The target was TonB from Mariniradius.

Target sequence: MKTKLIITALLTAAMFYAFPSTAHETAKSKETVQQQVDEMPVPPGGMEGWINYFKNNLKYPEAAKKNGVEGMVMLSFIVRKDGSVSDVQVLRGIGAGCDEEAVRLLTNSEKWTPGKKENKPVDVEMKLPVQFKL

Starting minibinder sequence: MESEEERRKRRERILIKENEKMEKIYNEIYKEIEELDISDEIKEKLIIKLYLRRMKYFMRYYAILKNQ

Structure prediction before any mutation:
């Protein structure tokens, strides 16, 4: 009972901390989200497939390992109507080879399911955090 | 009057700042999860859930429809 209660409390706190309330409450965040898109792009294999792809293919750069470099690389890219990924840019990097590895992972991914509007595939610019944790 | 390019750059600065706040929170939660007296399997599932929520947040709230 106490162990289950502790896990429930931590999961609740994790859910609360993982959703920045200020960003959710701003009109600007809501203005840009899905106003024009009925279905968002989906990574190959869905969310579970994306996690497995990341785990199986991430090559932690040796310089980053030696220097203890960790963090989030934030990417911007376009999922095209045919599901291909293009125009990959690093919006925020952490250096030590991690930025290049994040780009490689995304660029080498299989085709995504494209976003849709009015039942037609559309190009969607996406933002993706890529975690580097030792 | 803010141009479209200026508006895009402002939104990107906001995104980067939000990502930094979320990264700090995830690192704190990760450390707390690591200290729990539970199996490594359960710890891994919790960490994956946190990452997926962060990924879905940025995919959902910062996506931009491009011209067709």
């Amino acid at each position: 009972m106490k162990t289950k209660l502790i896990i429930t409390a931590l999961l609740t706190a994790a859910m609360f901390y993982a959703f920045p309330s200020t960003a959710h409450e701003t009109a600007k965040s809501k203005e840009t989200v899905q106003q024009q898109v009925d279905e968002m792009p989906v990574p190959p294999g869905g969310m579970e497939g994306w996690i497995n792809y990341f785990k199986n293919n991430l090559k932690y750069p040796e310089a980053a390992k030696k220097n203890g470099v960790e963090g989030m690389v934030m990417l911007s890219f376009i999922v095209r109507k045919d599901g291909s990924v293009s125009d990959v840019q690093v919006l925020r990097g952490i250096g030590a080879g991690c930025d290049e590895e994040a780009v490689r992972l995304l660029t080498n991914s299989e085709k995504w399911t494209p976003g849709k509007k009015e039942n037609k595939p559309v190009d969607v610019e996406m933002k993706l955090p890529v975690q580097f944790k030792l | 009057m803010e141009s479209e390019e200026e508006r895009r750059k402002r939104r990107e600065r906001i995104l980067i700042k939000e990502n930094e706040k979320m990264e700090k929170i995830y690192n704190e939660i990760y450390k707390e999860i690591e200290e729990l007296d539970i199996s490594d399997e359960i710890k891994e599932k919790l960490i994956i859930k946190l990452y997926l929520r962060r990924m879905k947040y940025f995919m959902r709230y910062y996506a931009i429809l491009k011209n067709q």

All structures and outcomes here were computed rather than measured, with each effect judged by comparing predicted interfaces.

## Trial 1: Positions 11 and 12

The replacements R11L and E12D, in the binder's first helix, gave a predicted gain and formed the new working design. E12 had sat near the like charge of target E125. The binder now adopted a different pose, in which the shorter D12 formed a salt bridge with target K127 and packed against target L91. Exchanging repulsion for attraction plausibly helped, although R11L may have contributed even without a steady contact before or after.

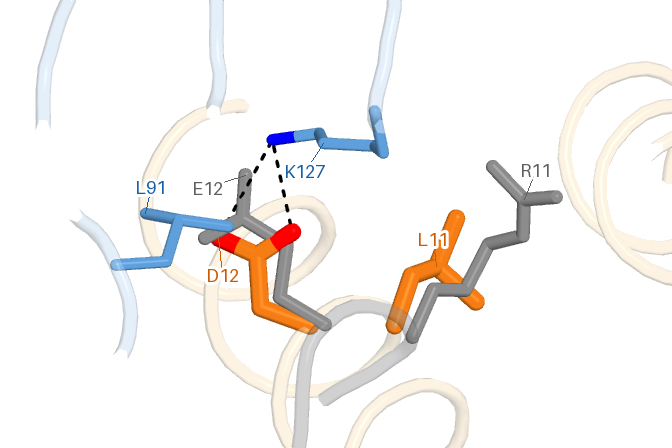
E12D and R11L with target L91 and K127, the old binder overlaid on the new pose; old side chains are gray, new ones orange and target residues blue. These views use one predicted model apiece and draw its polar contacts as dashes; a bond that most other predictions lack is treated as absent in the text.

## Trial 2: Positions 8 and 54

With R8K and R54S, the design ranked lower, and neither replacement was kept. K8 preserved the salt bridge to target E125. In the second helix, R54 had packed against target M72 and hydrogen-bonded to target Q131, whereas the small S54 only grazed target F16. The pose also shifted, so the lost arginine contacts were not necessarily the cause.

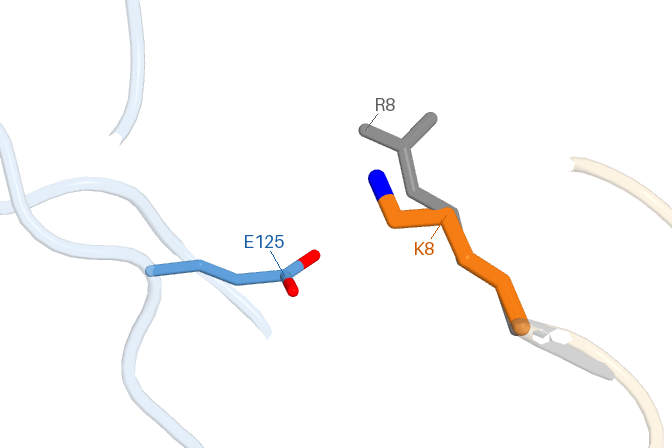
R8K beside target E125, with the old binder overlaid on the new pose.

## Trial 3: Positions 19, 52 and 55

Predicted affinity increased with N19M, L52T and M55L, and all three entered the working design. In a shifted pose, M19 kept the asparagine's contacts with target M74 and P129 and added target M72. A flexible, nonpolar side chain probably suited this hydrophobic strand surface better than an amide.

In the second helix, T52 retained target M47 and E48 but released I51. L55 stayed on target M47 and exchanged L128 and P129 for W50 and I51, both in a target helix. The individual contributions could not be separated.

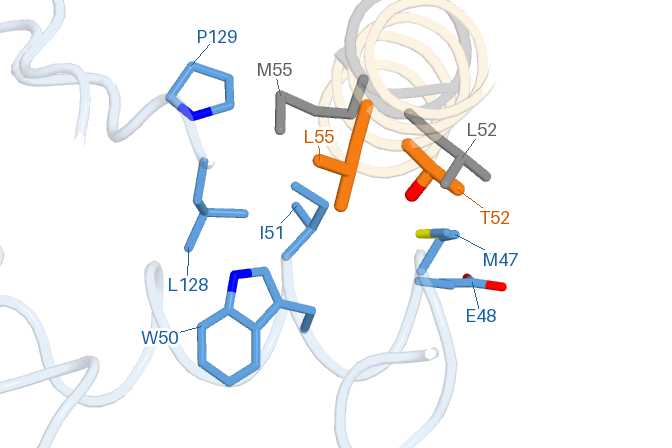
M55L and L52T among target M47, E48, W50, I51, L128 and P129.

## Trial 4: Positions 48, 59 and 63

Combining I48V, M59W and A63F in the second helix brought a predicted gain, and this variant became the working design. W59 kept the methionine's contacts with target M47, W112 and M126, added P43 and L128, and hydrogen-bonded to the backbone of target K127. A63 had touched only target M40, while F63 also covered V37 and D38 in the same loop. V48 lost target N52 but retained E48 and K55.

The larger aromatic side chains probably filled available space, with the indole NH offering a hydrogen bond that methionine could not. No replacement was tested alone, however.

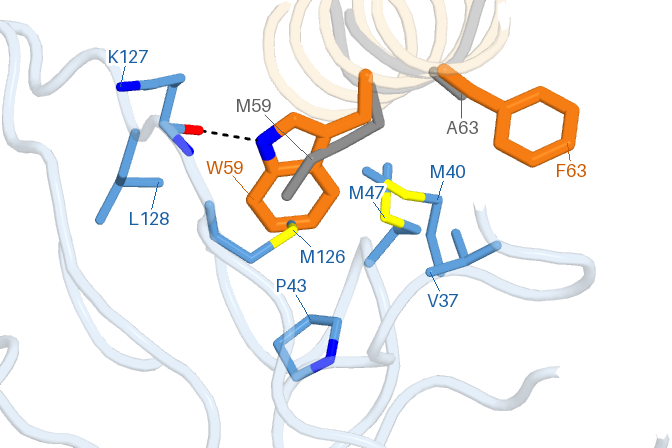
M59W and A63F with target V37, M40, P43, M47, M126, K127 and L128.

## Trial 5: Positions 16, 26 and 54

The variant carrying I16F, Y26V and R54A ranked about the same and was not adopted. F16 added target L91 to the isoleucine's contacts with M74 and R92. Y26 had no steady partner, and V26 merely brushed target Q131. A54 lost the arginine's contacts with target M72 and Q131, while binder M22 picked up target M72 and P129. Gains and losses may have cancelled, but R54 was evidently dispensable in this combination.

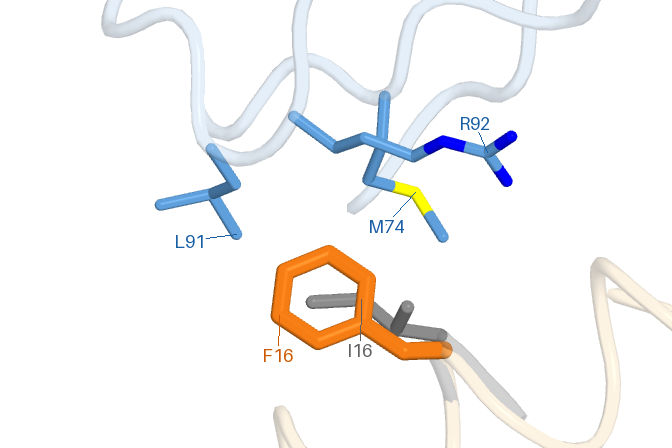
I16F with target M74, L91 and R92, the old binder overlaid on the new pose.

## Trial 6: Positions 4, 16 and 51

A large predicted loss followed E4R, I16F and Y51T, leaving the working design unchanged. R4 lost the glutamate's contact with target Q35. F16 still packed against target M74 and R92, and T51, like the tyrosine, touched target I51. The pose shifted, however, and binder E23 left target G71 and M72. Because I16F had been tolerated in trial 5, suspicion fell more on the other replacements or on the combination.

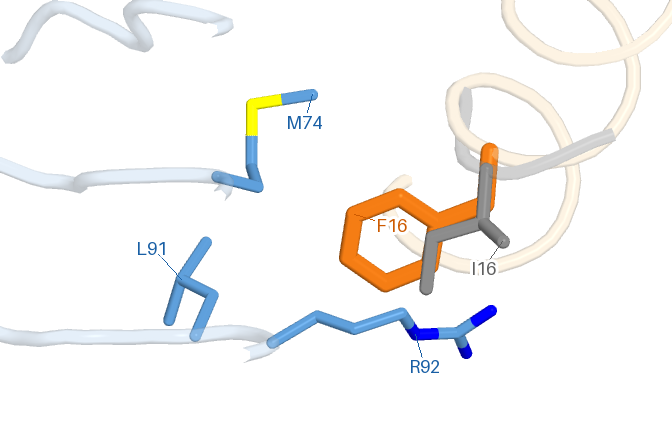
I16F near target M74, L91 and R92, with the old binder overlaid on the new pose.

## Trial 7: Positions 16, 26 and 57

The set I16F, Y26V and Y57R ranked lower and was discarded. F16 again added target L91, and position 26 had no steady contact before or after. Y57 had also lacked a partner, and R57 only grazed target F16. As the pose moved, binder E23 lost its hydrogen bond to target Q131. The contacts of the replaced residues did not explain the result.

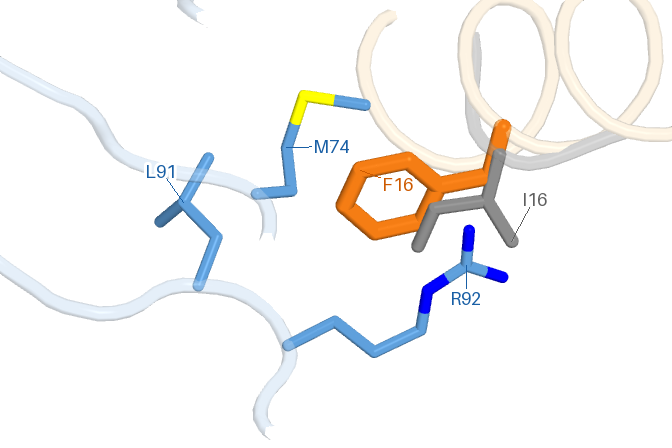
The old binder overlaid on the new pose, showing I16F and target M74, L91 and R92.

## Trial 8: Positions 15, 23 and 63

Predicted affinity decreased sharply with L15E, E23Q and F63I, which were not retained. In the working design, L15 packed against target K127, E23 lay on target G71 and M72 while hydrogen-bonding to Q131, and F63 covered target V37, D38 and M40. The variant could not be placed reliably, so its contacts were unknown. Altering several separate parts of the interface at once may have been too disruptive.

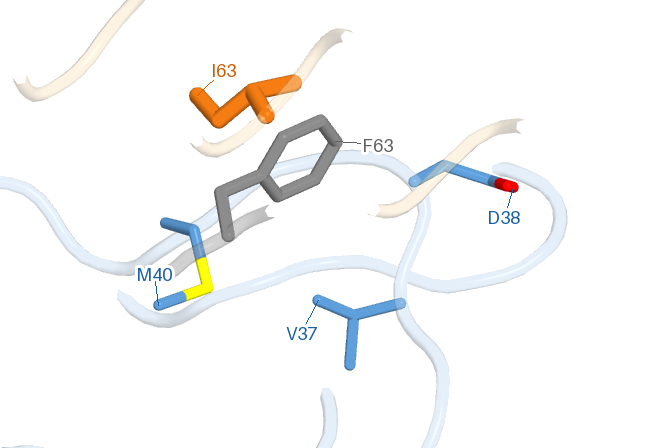
F63I with target V37, D38 and M40, the variant overlaid on the earlier design's pose.

## Trial 9: Positions 16 and 49

Pairing I16F with K49S produced a predicted loss, and the working design stood. Neither lysine nor serine at position 49 made a steady target contact. F16 reached target L91 as well as M74 and R92, but in the shifted pose binder D12 lost L91 and binder L15 lost target K127. The ring may have gained its contact at its neighbors' expense, though an indirect effect of K49S remained possible.

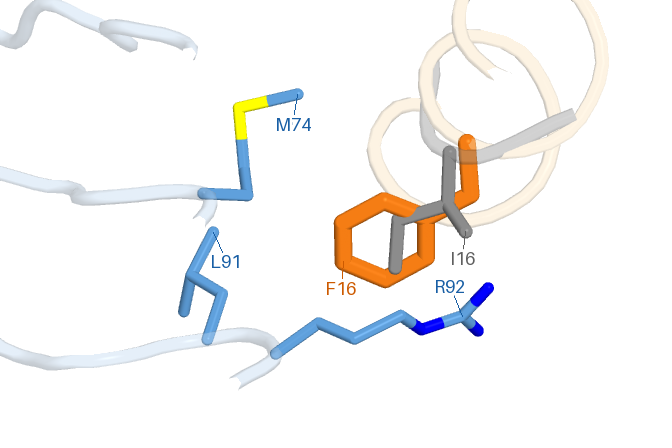
I16F against target M74, L91 and R92, with the old binder overlaid on the new pose.

## Trial 10: Positions 12, 19 and 51

With D12F, M19D and Y51Q, the design ranked far lower and was set aside. F12 packed against target M74 and L91 but could not preserve the salt bridge to K127. M19 had spanned target M72, M74, R92 and P129, whereas D19 made only glancing contact with M72 and P129. Q51 stayed on target I51, and the pose shifted. Losing a charge pair and placing a carboxylate on a hydrophobic patch were both likely costs.

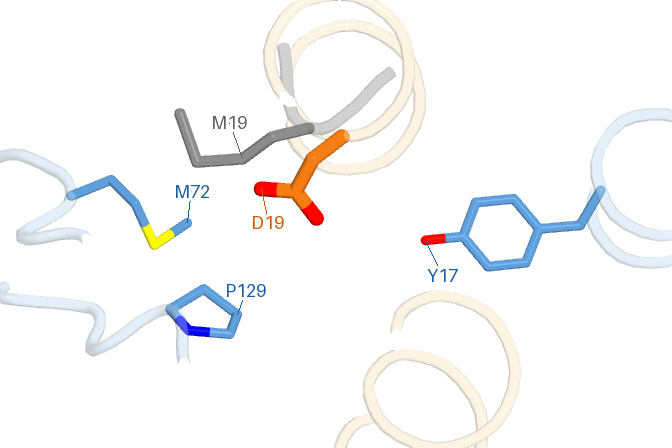
M19D with target Y17, M72 and P129, the old binder overlaid on the new pose.

## Trial 11: Positions 19 and 58

M19E and F58M caused a steep decrease in predicted affinity and were not carried forward. In a shifted pose, E19 kept target M74 and P129 but lost M72 and R92. M58 retained target K127 and P129 without the phenylalanine's contact with M74. Both binder helices had met this strand surface with nonpolar side chains, and introducing a charge while removing a ring probably weakened that shared packing.

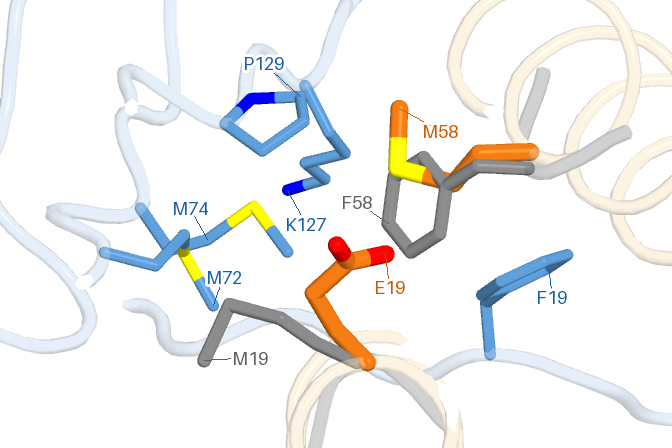
M19E and F58M with target F19, M72, M74, K127 and P129, the old binder overlaid on the new pose.

## Trial 12: Positions 51 and 58

The pair Y51L and F58L ranked lower, so the working design kept both aromatic residues. L51 still touched target I51. L58 held target M74 and P129 but lost K127, and binder R54 lost its packing against target M72 and Q131. Like methionine in trial 11, leucine covered only part of the surface reached by F58, suggesting that the breadth of the ring mattered.

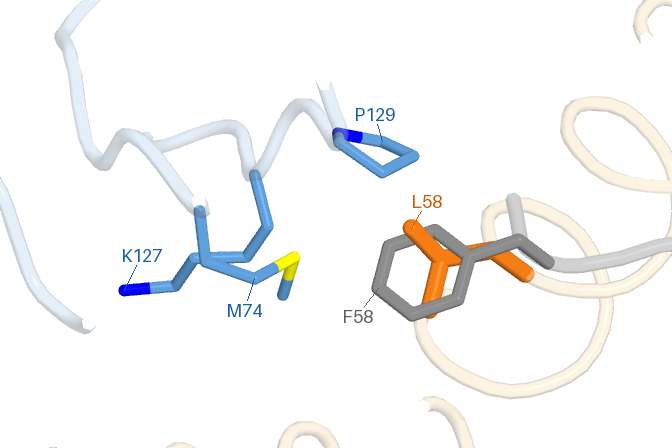
F58L beside target M74, K127 and P129.

## Trial 13: Positions 19, 44 and 67

Introducing M19L, E44W and N67F led to a large predicted loss, and none was kept. The pose shifted, and L19 retained target M72, M74 and P129 but not R92. W44 packed against target I51 and K55, giving up the glutamate's salt bridge to K55. F67 lay against target V33, Q35 and Q36, but the asparagine's hydrogen bonds to target Q36 and V37 disappeared. The added nonpolar bulk apparently did not compensate for the lost interactions.

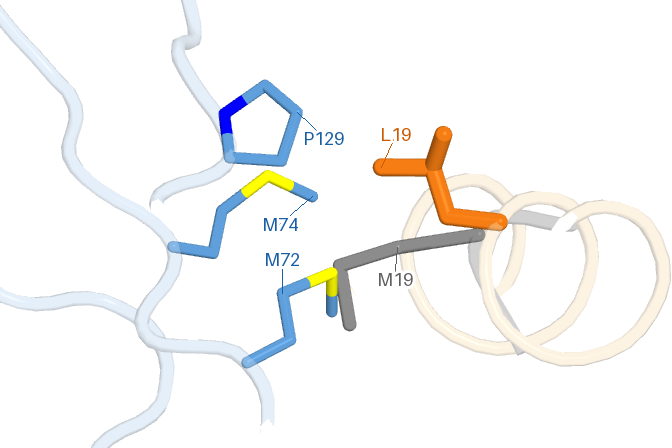
M19L with target M72, M74 and P129, the old binder overlaid on the new pose.

## Trial 14: Positions 19, 30 and 52

The combination of M19Y, Y30L and T52K ranked much lower and was dropped. Y19 kept target M72 and P129 but lost M74 and R92, while L30 lost the tyrosine's contact with target K133. K52 stayed on target M47, reached I51 and formed a salt bridge with E48, yet this did not rescue the shifted complex. A rigid ring at position 19 may have fitted the surface less well than methionine.

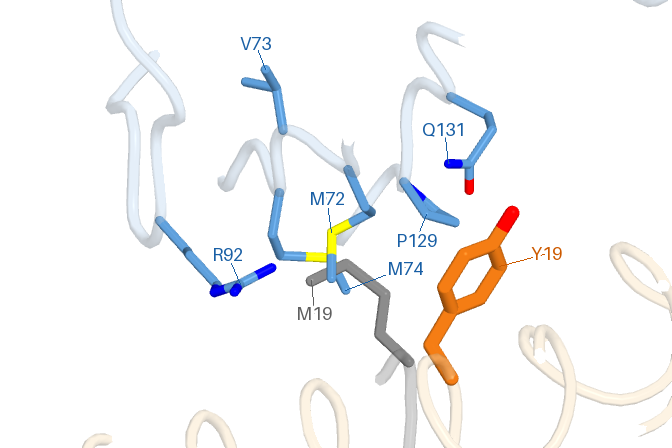
M19Y among target M72, V73, M74, R92, P129 and Q131.

## Trial 15: Positions 44, 54 and 63

Predicted affinity decreased greatly with E44Q, R54S and F63M, and the working design was retained. The neutral Q44 lost the salt bridge to target K55, and S54 lost target M72 and Q131. M63 kept only target M40, releasing V37 and D38. Since removing the R54 side chain had been tolerated in trial 5, the lost charge pair and reduced loop coverage seemed the likelier causes.

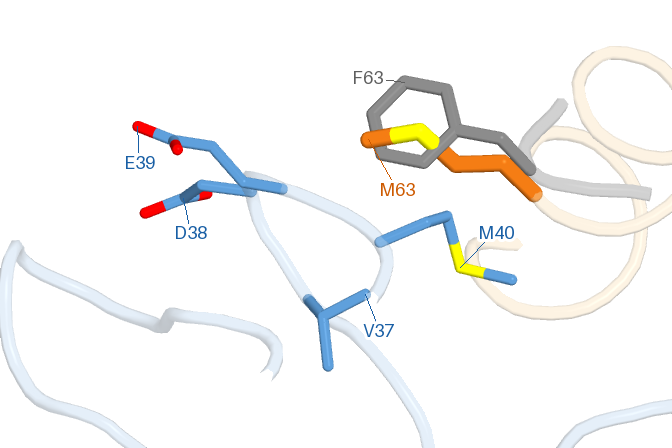
F63M beside target V37, D38, E39 and M40.

## Trial 16: Positions 19, 62 and 66

M19W, Y62H and K66E resulted in a predicted loss and were not adopted. In a shifted pose, W19 retained target M72 and P129 and hydrogen-bonded to Q131, but lost M74 and R92. The smaller H62 kept target M126 and K127 while losing M40 and E125, including a hydrogen bond to the latter's backbone. E66 gave up the lysine's hydrogen bonds to the backbone of target Q34 and Q35 and sat near the like charge of target E125. Any of these changes could have contributed.

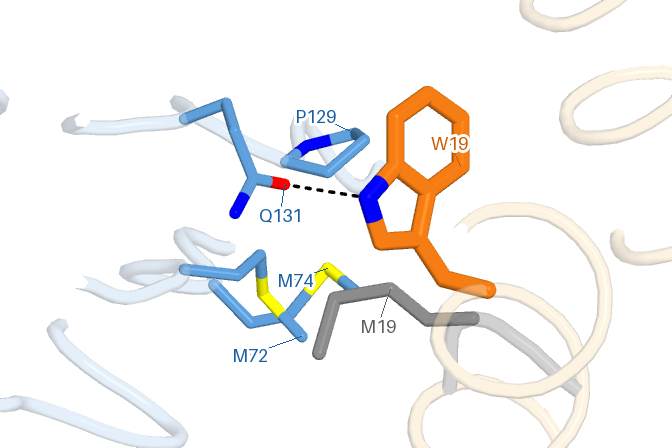
M19W with target M72, M74, P129 and Q131, the old binder overlaid on the new pose.

## The final design

The best design was the one reached in trial 4, carrying R11L, E12D, N19M, I48V, L52T, M55L, M59W and A63F. It ranked far higher than the starting design, and its interface was predicted with confidence.

Final sequence: MESEEERRKRLDRILIKEMEKMEKIYNEIYKEIEELDISDEIKEKLIVKLYTRRLKYFWRYYFILKNQ

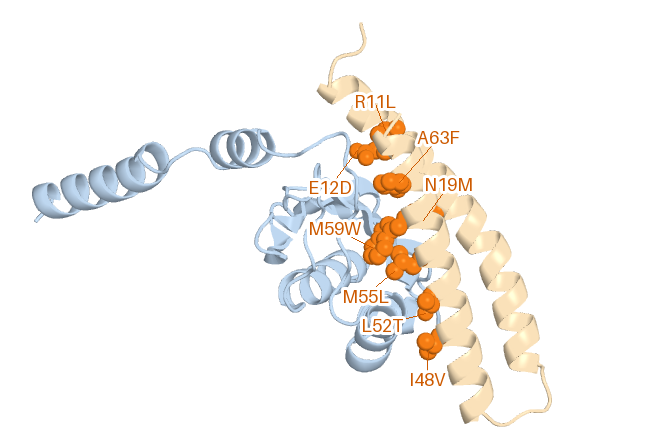
The whole final complex, with the target pale blue, the binder pale orange and side chains that differ from the start shown as orange spheres.

## What the predictions favored

The predictions favored a nonpolar core surrounded by matched polar contacts, although the grouped replacements left each position's share uncertain. On the target's strand surface around M72, M74 and P129, the preferred binder residues were a flexible methionine at 19 and a broad phenylalanine at 58. Leucine at 55 met the target helix at M47 and I51, tryptophan at 59 reached between target M47, W112 and L128, and aromatic rings at 62 and 63 covered the region around target M40.

At the edges, the favored design paired acidic binder residues at 12 and 44 with target K127 and K55. Binder K66 and N67 supplied hydrogen bonds to the target loop from Q34 to V37.

The predictions argued against acidic side chains near target E125 and against smaller substitutes for binder Y51, F58, Y62 or F63. Every variant that replaced binder M19, whether with an acidic, branched or aromatic residue, ranked lower, and phenylalanine at 16 never accompanied a gain. Extra bulk appeared useful only where it added packing while preserving the surrounding salt bridges and hydrogen bonds.